The target is a bacterial sulfite reductase, or possibly one domain of it: MNDATQDFVRPGYETQPIPGFPHAPSDWSCEQAEKVAQTEGLALTEAHWQVVRALQELCTQNAEPALNARDLHDALDEHFHADGGIKYLYELFPKGPLAQGCLLAGVEPPAGTRDQGMGSAV

The starting binder is a 119-residue nanobody, numbered sequentially along its chain: QLQLVESGGGLVQPGGSLRLSCEASGFDIIYFPMGWYRQAPGKQRELVAFITIGGDADYADSVKGRFTISRDNAKNTVYLQMNSLRPEDTAIYYCAAGRGRAGNRRLYWGKGTPVTVSS

This is the structural model for those sequences.
């Protein structure tokens, strides 16, 4: 009987961390993120990848309790403060750094990220 | 109130086809890899197919070429098209979502839909 704690990882599919993405989900890859970016109309740059890494790390380190949308947004803003914070994040992710960033990163966003007034902006 | 509800199962003759559906509520499947597992009586639940967020699919060797997984994010629904069914495909089929956080992701299950392949 399958353990409810397992990811969709097949034997031999993934046994090593992805270089440069130590907190990536087991079913995530850069190729997957590139396909998601195509669908989202994003031209990925190293700046986008840095946000992906930050989201993967933040979500792994804050699993219980999970960060709400505001706290995750604030943590991301702080991580990129020197680059311009919120303004910089929206330049990279026009439809919302949490909504689009989490999709690229392969992580579940906090509840309401896509349709809350604040969540929609982030 | 997170739910996965499977449908489309039933009794079918060998060589026949079925299309299973899995509708999610309480979360958006666009953020998650989705999959199908099955469990025959007296056996362990086994992976049948999964589909990534990016749309790439992977299959158990036993169903390759016969089954096709797909997703419709707008309908919050995942499908399993099962062709050329065999008696050994008889099982309860479960939809699964890979929910949770990076490094702590868990599978969440539907109630299952029974499929019987018999003459």
């Amino acid at each position: 009987m399958n353990d409810a704690t397992q990811d969709f990882v097949r034997p031999g599919y993934e046994t090593q961390p992805i270089p440069g993405f130590p907190h990536a989900p087991s079913d995530w890859s850069c190729e997957q993120a590139e396909k998601v970016a195509q669908t989202e109309g994003l031209a990925l740059t190293e700046a986008h990848w840095q946000v992906v890494r930050a989201l993967q790390e933040l979500c792994t380190q804050n699993a219980e309790p999970a960060l709400n949308a505001r706290d995750l947004h604030d943590a991301l803003d702080e991580h990129f403060h020197a680059d311009g914070g919120i303004k910089y994040l929206y330049e990279l992710f026009p439809k919302g750094p949490l909504a689009q960033g989490c999709l690229l990163a392969g992580v579940e966003p906090p509840a309401g990220t896509r349709d809350q007034g604040m969540g929609s902006a982030v | 109130q997170l739910q996965l509800v499977e449908s489309g199962g039933g009794l079918v003759q060998p060589g026949g086809s079925l299309r299973l559906s899995c509708e999610a509520s309480g979360f958006d499947i666009i953020y998650f890899p989705m999959g199908w597992y099955r469990q025959a009586p007296g056996k362990q639940r086994e992976l049948v197919a999964f589909i990534t967020i990016g749309g790439d699919a992977d299959y158990a060797d036993s169903v390759k070429g016969r089954f096709t997984i797909s997703r419709d994010n707008a309908k919050n629904t995942v499908y399993l098209q099962m062709n050329s069914l065999r008696p050994e495909d008889t099982a309860i089929y479960y939809c699964a979502a890979g929910r949770g956080r990076a490094g702590n992701r868990r599978l969440y299950w539907g109630k299952g839909t029974p499929v019987t392949v018999s003459s």

The site combines exposed hydrophobic side chains with scattered charges. The target's Phe8, on a loop, sits among several nanobody residues, while its helical Leu103 and nearby Pro109 meet CDR1, the first of the binder's three recognition loops. Target Arg10 and Lys35 form salt bridges with CDR2, and target Asp27 and Glu108 do the same with CDR3.

All structures and binding changes here come from computation, and none has been measured. Each mutant is compared with the parent, meaning the best design so far.

What happens with Y31T in CDR1 and L107H in CDR3?

Result: predicted binding is reduced. In the parent, Tyr31 lies against the target's Leu103, Pro109 and Arg114, and Leu107 helps enclose target Phe8. Threonine is much shorter than tyrosine and histidine more polar than leucine, so either swap could cost hydrophobic contact. The mutant cannot be placed reliably on the target, and the parent stays.

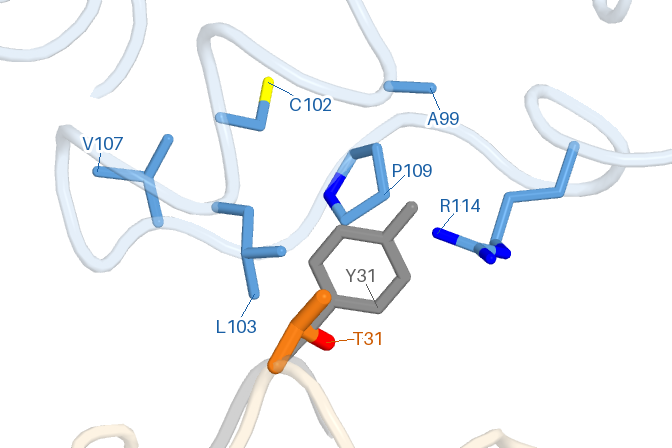
Y31T laid onto the parent's pose, with the old side chain in gray, the new one in orange, and target residues including Leu103, Pro109 and Arg114 in blue. Each close-up shows one of several predicted models, with close polar atoms joined by dashes; the description keeps to bonds found in a majority of the models.

How does P33Y, which puts an aromatic ring into CDR1, fare?

Result: this is a poorer predicted binder. The binder's Pro33 rests against target Phe8, and with tyrosine there no dependable binding arrangement emerges. Proline is compact and restricts the backbone, so its replacement may disturb both the local fit and the shape of the loop.

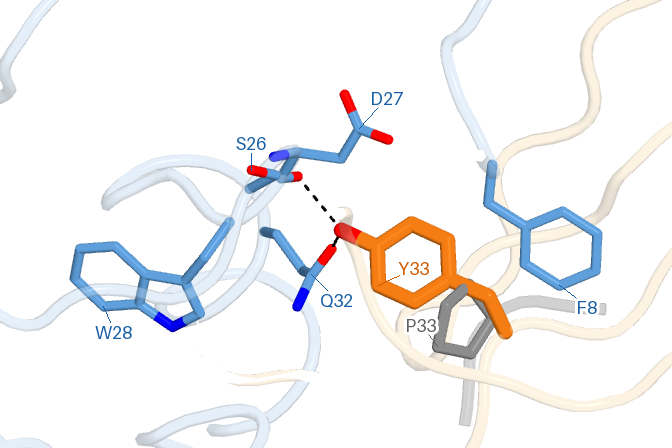
P33Y, shown with target Phe8, Asp27 and Trp28.

What does G103W, from the smallest residue to the largest, do in CDR3?

Result: the predicted effect is negative. The parent's Gly103 only grazes target Pro25, and the mutant's position on the target is uncertain. Lost contacts explain little here; perhaps the loop needs glycine's flexibility or lacks room for a side chain.

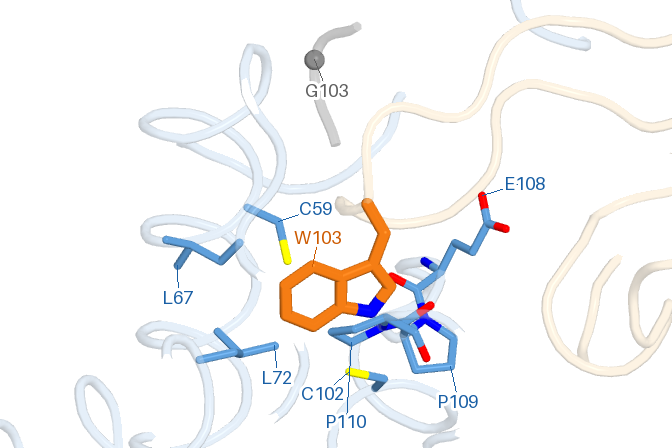
G103W laid onto the parent's pose, with target residues including Cys59, Leu67 and Pro109.

And A102L, a longer hydrophobic side chain one position earlier in CDR3?

Result: predicted binding is essentially unchanged, so the swap is not kept. Alanine and leucine both sit against target Pro25. The extra carbons find no new partner, which may be why they add nothing.

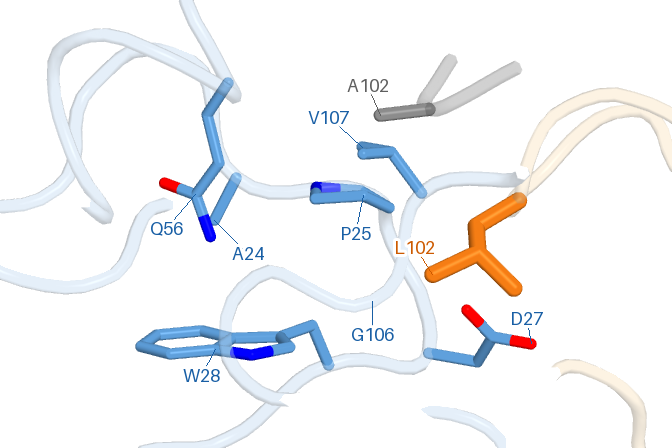
A102L, shown with target Ala24, Pro25 and Asp27.

What comes of pairing Y31I with G35W, both in CDR1?

Result: predicted affinity is lower. The mutant gives up the tyrosine ring that covers target Leu103 and Pro109, and it puts a bulky tryptophan where the binder's Gly35 just brushes target Phe8. No trustworthy complex is predicted. Lost packing, crowding or both could be responsible.

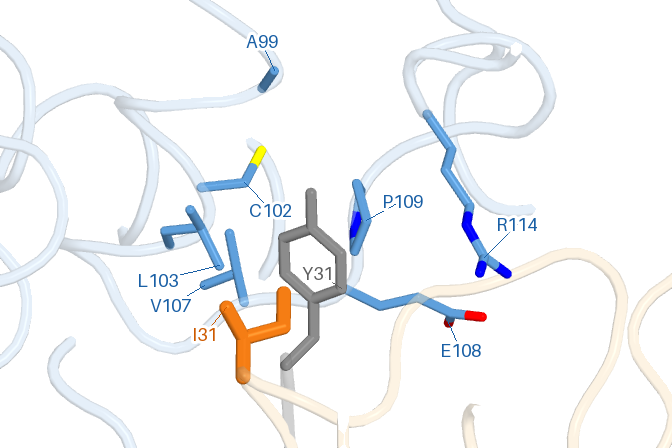
Y31I, shown with target Leu103, Pro109 and Arg114.

What about two polar swaps, I53D in CDR2 and G103S in CDR3?

Result: the pair brings a predicted loss. The parent's Ile53 lightly touches target Gln32, Val36, Leu103 and Gly106, while its Gly103 skims target Pro25. Aspartate may be costly to strip of water in that largely nonpolar spot, and serine may restrict CDR3. Without a reliable structure for the mutant, both ideas are tentative.

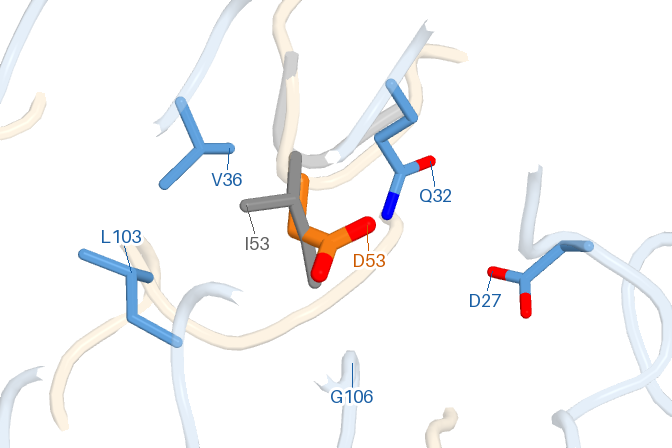
I53D laid onto the parent's pose, with target residues including Gln32, Val36 and Leu103.

How does CDR3 respond to G100Y?

Result: predicted binding is improved, and this mutant becomes the parent. The binder's Gly100 hardly reaches target Glu108, whereas Tyr100 lies against target Pro25 and Val107 and hydrogen bonds to target Thr60. Tyrosine appears to suit this patch by offering a ring for the nonpolar surface and a hydroxyl for the polar neighbor.

Elsewhere, binder Phe50 picks up target Tyr13, while binder Ala96, Ala102 and Arg105 lose their packing against target Phe8, Pro25 and Asp7, respectively. The new contacts seem to outweigh those losses.

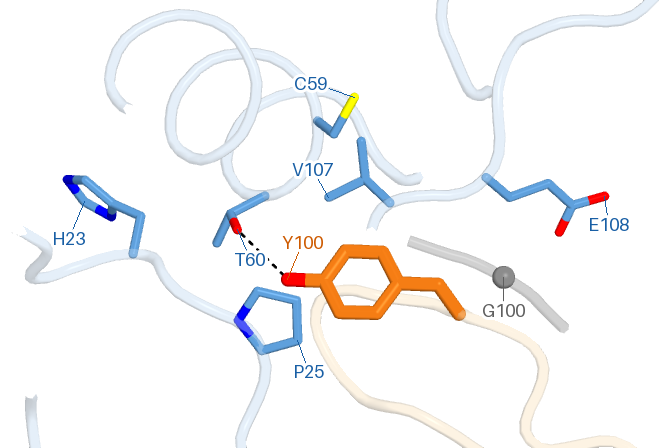
G100Y, shown with target Pro25, Thr60 and Val107.

What follows from F50W in CDR2 together with R105G in CDR3?

Result: predicted affinity is far lower. The parent's Arg105 forms a salt bridge with target Asp27, lies against target Phe8, and hydrogen bonds to the target backbone at Phe8 and Gly106. Glycine has no side chain to do that work. Tryptophan may also crowd target Arg10 and Tyr13, the partners of binder Phe50. The mutant finds no convincing fit, and the two effects cannot be separated.

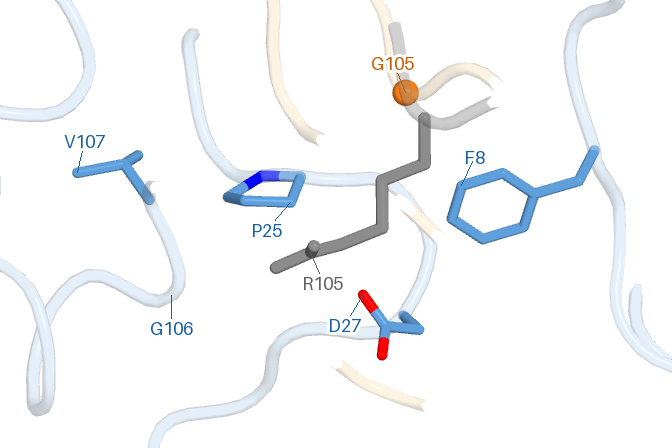
R105G, shown with target Phe8, Asp27 and Gly106.

What is the effect of G54V, which adds a small branched side chain to CDR2?

Result: a predicted gain makes this the new parent. Glycine only skims target Gln32 and Lys35, but valine nestles against both and against Val36 on the same helix. The binder's neighboring Ile53 also settles onto target Gln32 and Val36, although its Phe50 lets go of target Tyr13. Glutamine and lysine have nonpolar stems beneath their polar tips, which probably makes this helix a good surface for valine.

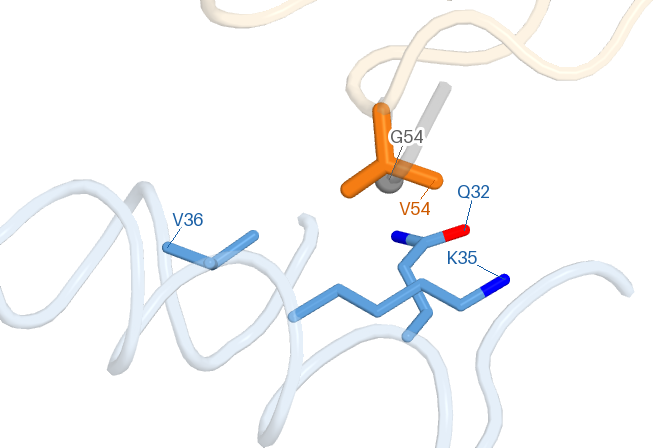
G54V, shown with target Gln32, Lys35 and Val36.

How do F32L in CDR1 and the charge reversal R106E in CDR3 play out?

Result: the mutant is a better predicted binder, and both swaps are carried forward. Leu32 sits against target Glu108 just as phenylalanine does in the parent. The binder's Arg106 makes only glancing contact with target Asn2 and Asp3, and Glu106 has no lasting partner on the target. These contacts do not explain the gain, and neither swap can be credited alone.

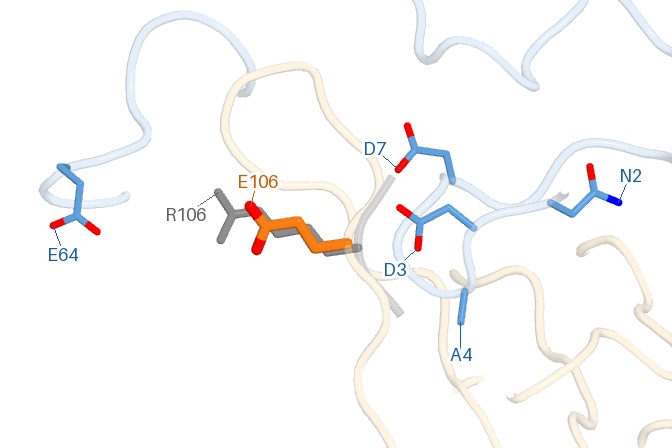
R106E, shown with target Asn2, Asp3 and Asp7.

What happens when P33L in CDR1 is combined with Y100A in CDR3?

Result: predicted binding is sharply reduced. Leu33 still meets target Phe8, but Ala100 gives up the tyrosine's packing against target Pro25 and Val107 and its hydrogen bonds to target Thr60 and the His23 backbone. The nanobody shifts, bringing its Phe27 onto target Glu108 and Pro109 while breaking the links from its Arg101 to target Glu64 and its Arg105 to target Gly106. Losing the tyrosine plausibly matters, though losing the proline may too.

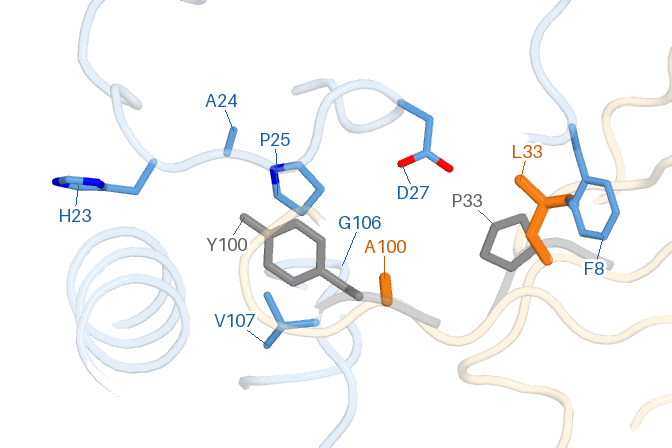
Y100A and P33L, shown with target Phe8, His23, Pro25 and Val107.

Where do Y31D in CDR1 and R105M in CDR3 lead?

Result: the predicted effect is strongly negative. In this parent, Tyr31 covers target Cys102, Leu103 and Pro109 and hydrogen bonds to the backbone of target Ala99. Aspartate would bring a charge to that hydrophobic patch. Methionine, meanwhile, cannot reproduce Arg105's salt bridge to target Asp27 or its hydrogen bond to target Gly106. Either change could explain why no well-defined complex is predicted.

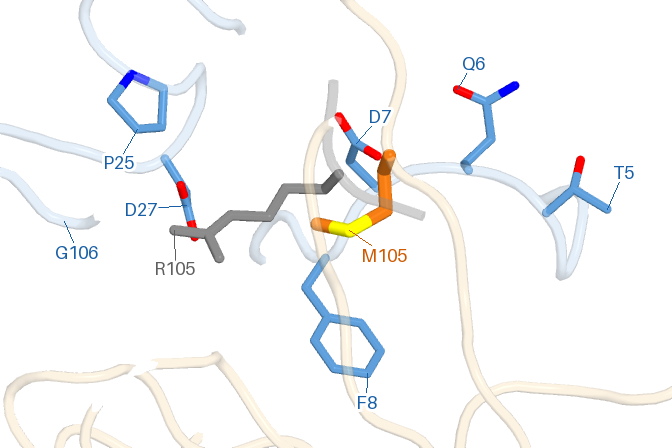
R105M laid onto the parent's pose, with target residues including Phe8, Asp27 and Gly106.

What does trading a ring for a small polar group, F50S, do in CDR2?

Result: predicted affinity holds about level, and the parent is retained. Phe50 leans on target Arg10, whereas Ser50 contacts target Phe8, as does the binder's Leu47 in this mutant. Binder Tyr100 loses its hydrogen bond to target His23. The changes may roughly cancel, suggesting that position 50 can do without a ring.

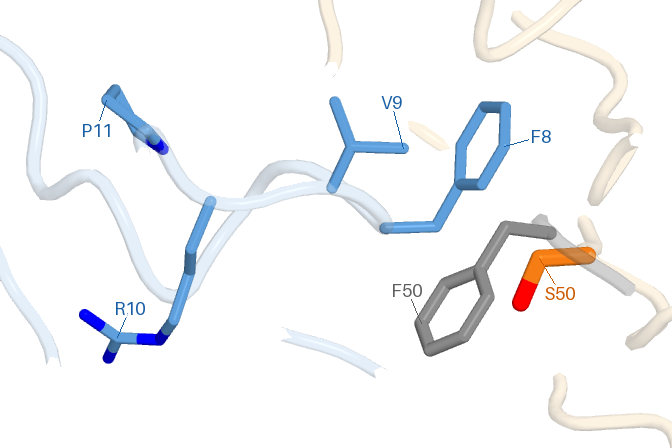
F50S, shown with target Phe8, Val9, Arg10 and Pro11.

How about P33V, a CDR1 swap between residues of similar size?

Result: this is a much poorer predicted binder. Valine keeps the contact with target Phe8, and the mutant even adds packing between its Phe27 and target Glu108 and a salt bridge between its Asp58 and target Arg10. The contacts therefore do not account for the loss. Since every mutant lacking Pro33 falls behind, proline's particular shape or backbone restraint is a reasonable guess at what matters.

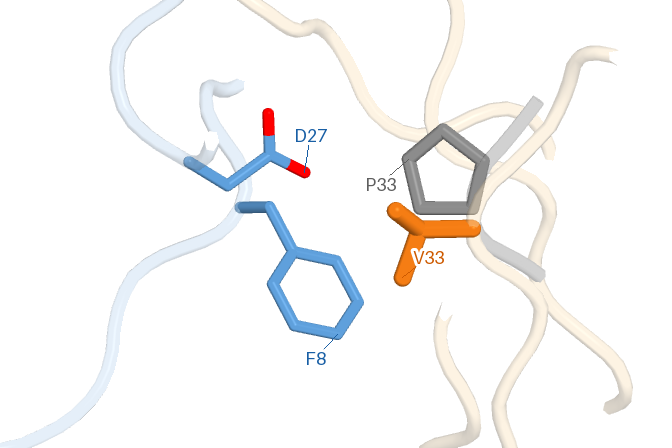
P33V, shown with target Phe8 and Asp27.

What does R99Y, exchanging a charge for a ring in CDR3, bring?

Result: there is a large predicted loss. The parent's Arg99 forms a salt bridge with target Glu108, while tyrosine merely rests against it. Binder Tyr100 gains contact with target Cys59 and a backbone hydrogen bond to target Glu108, but these apparently cannot replace the charge pair.

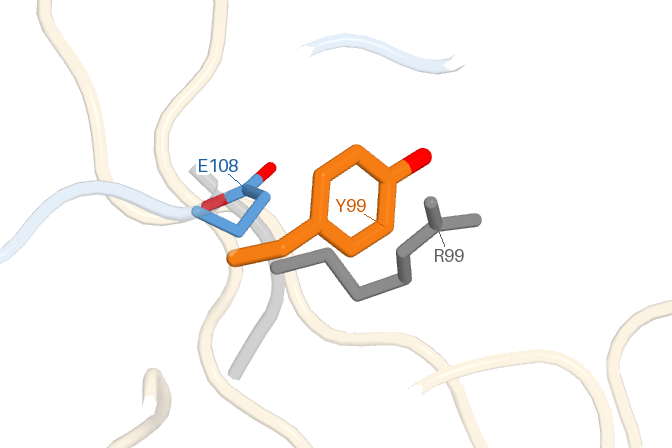
R99Y, shown with target Glu108.

How do the neighboring CDR3 swaps R99F and Y100W fare together?

Result: predicted binding is reduced. Phe99 touches target Glu108 without a salt bridge. Trp100 lies on target Pro25 and Ser26, but lacks the tyrosine's hydrogen bonds and its contact with target Val107. Binder Ile53 also leaves target Val36, and binder Arg105 loses its bond to target Gly106.

The binder's Arg101 switches from target Glu64 to Glu108. That substitute charge pair might be why the predicted loss is milder than with R99Y.

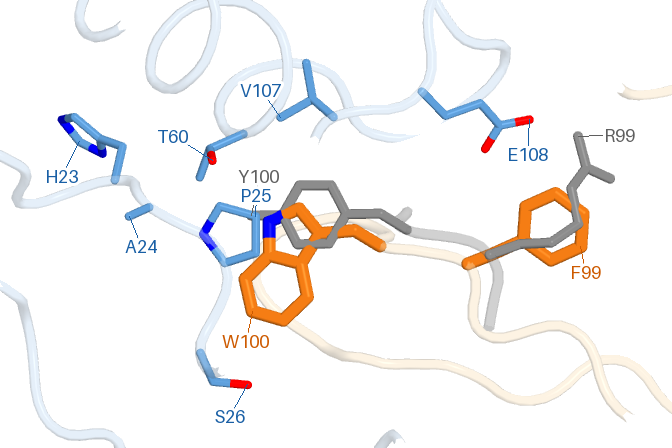
Y100W and R99F, shown with target Pro25, Ser26, Thr60 and Glu108.

What happens with Y31V on its own in CDR1?

Result: predicted affinity is much lower, and the mutant has no reliable placement on the target. Valine is hydrophobic, but it is probably too short to span target Cys102, Leu103 and Pro109, and it has no hydroxyl to offer the backbone of target Ala99. This single swap supports what the threonine, isoleucine and aspartate pairs could only suggest: Tyr31 matters in its own right.

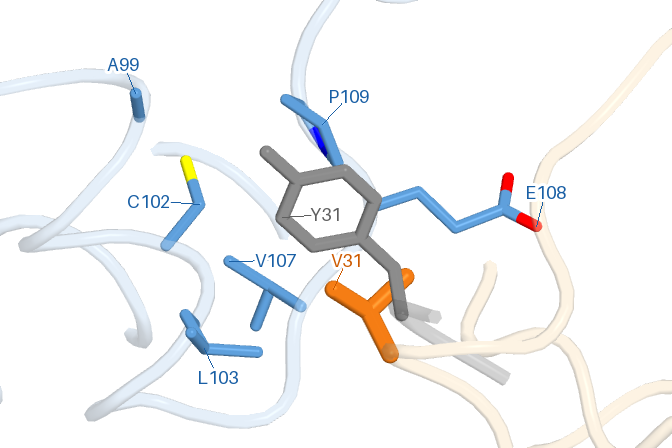
Y31V, shown with target Ala99, Cys102, Leu103 and Pro109.

The best design overall carries F32L, G54V, G100Y and R106E. It is a far better predicted binder than the start, with a confidently modelled interface. Its sequence is: QLQLVESGGGLVQPGGSLRLSCEASGFDIIYLPMGWYRQAPGKQRELVAFITIVGDADYADSVKGRFTISRDNAKNTVYLQMNSLRPEDTAIYYCAAGRYRAGNRELYWGKGTPVTVSS

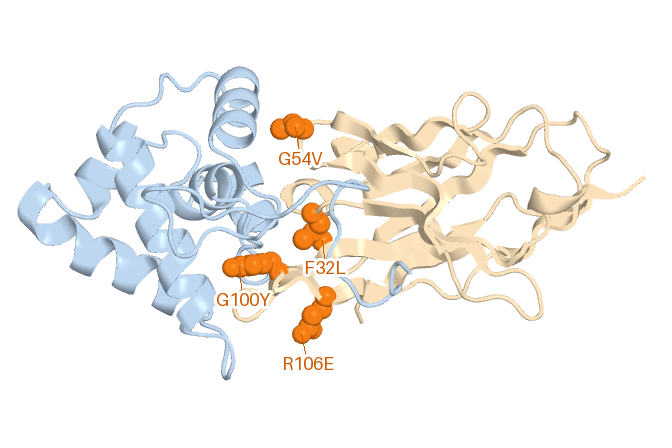
The whole final complex, with the target in pale blue, the binder in pale orange and the side chains that differ from the start as orange spheres.

For this target, the predictions favor two binder tyrosines that combine packing with hydrogen bonding: Tyr31 on the target's Leu103 and Pro109, and Tyr100 among its Pro25, Val107 and Thr60. They also favor keeping binder Pro33, which joins Tyr37 and Leu107 around target Phe8, and placing branched hydrophobic residues at binder positions 53 and 54 against the target helix running through Gln32, Lys35 and Val36.

Matching charges complete the modelled interface. The evidence is clearest for binder Arg99 facing target Glu108, while the case for Arg105 facing target Asp27 rests on paired swaps. The binder's Leu32 and Glu106 are favored as a pair, for unclear reasons, and serine at its position 50 or leucine at 102 makes little difference.

The predictions argue against shrinking either key tyrosine, replacing Pro33, removing the charge of Arg99 or Arg105, or adding bulk at binder Gly103. Replacing a glycine pays off at positions 54 and 100, where the new side chain finds a complementary surface within reach.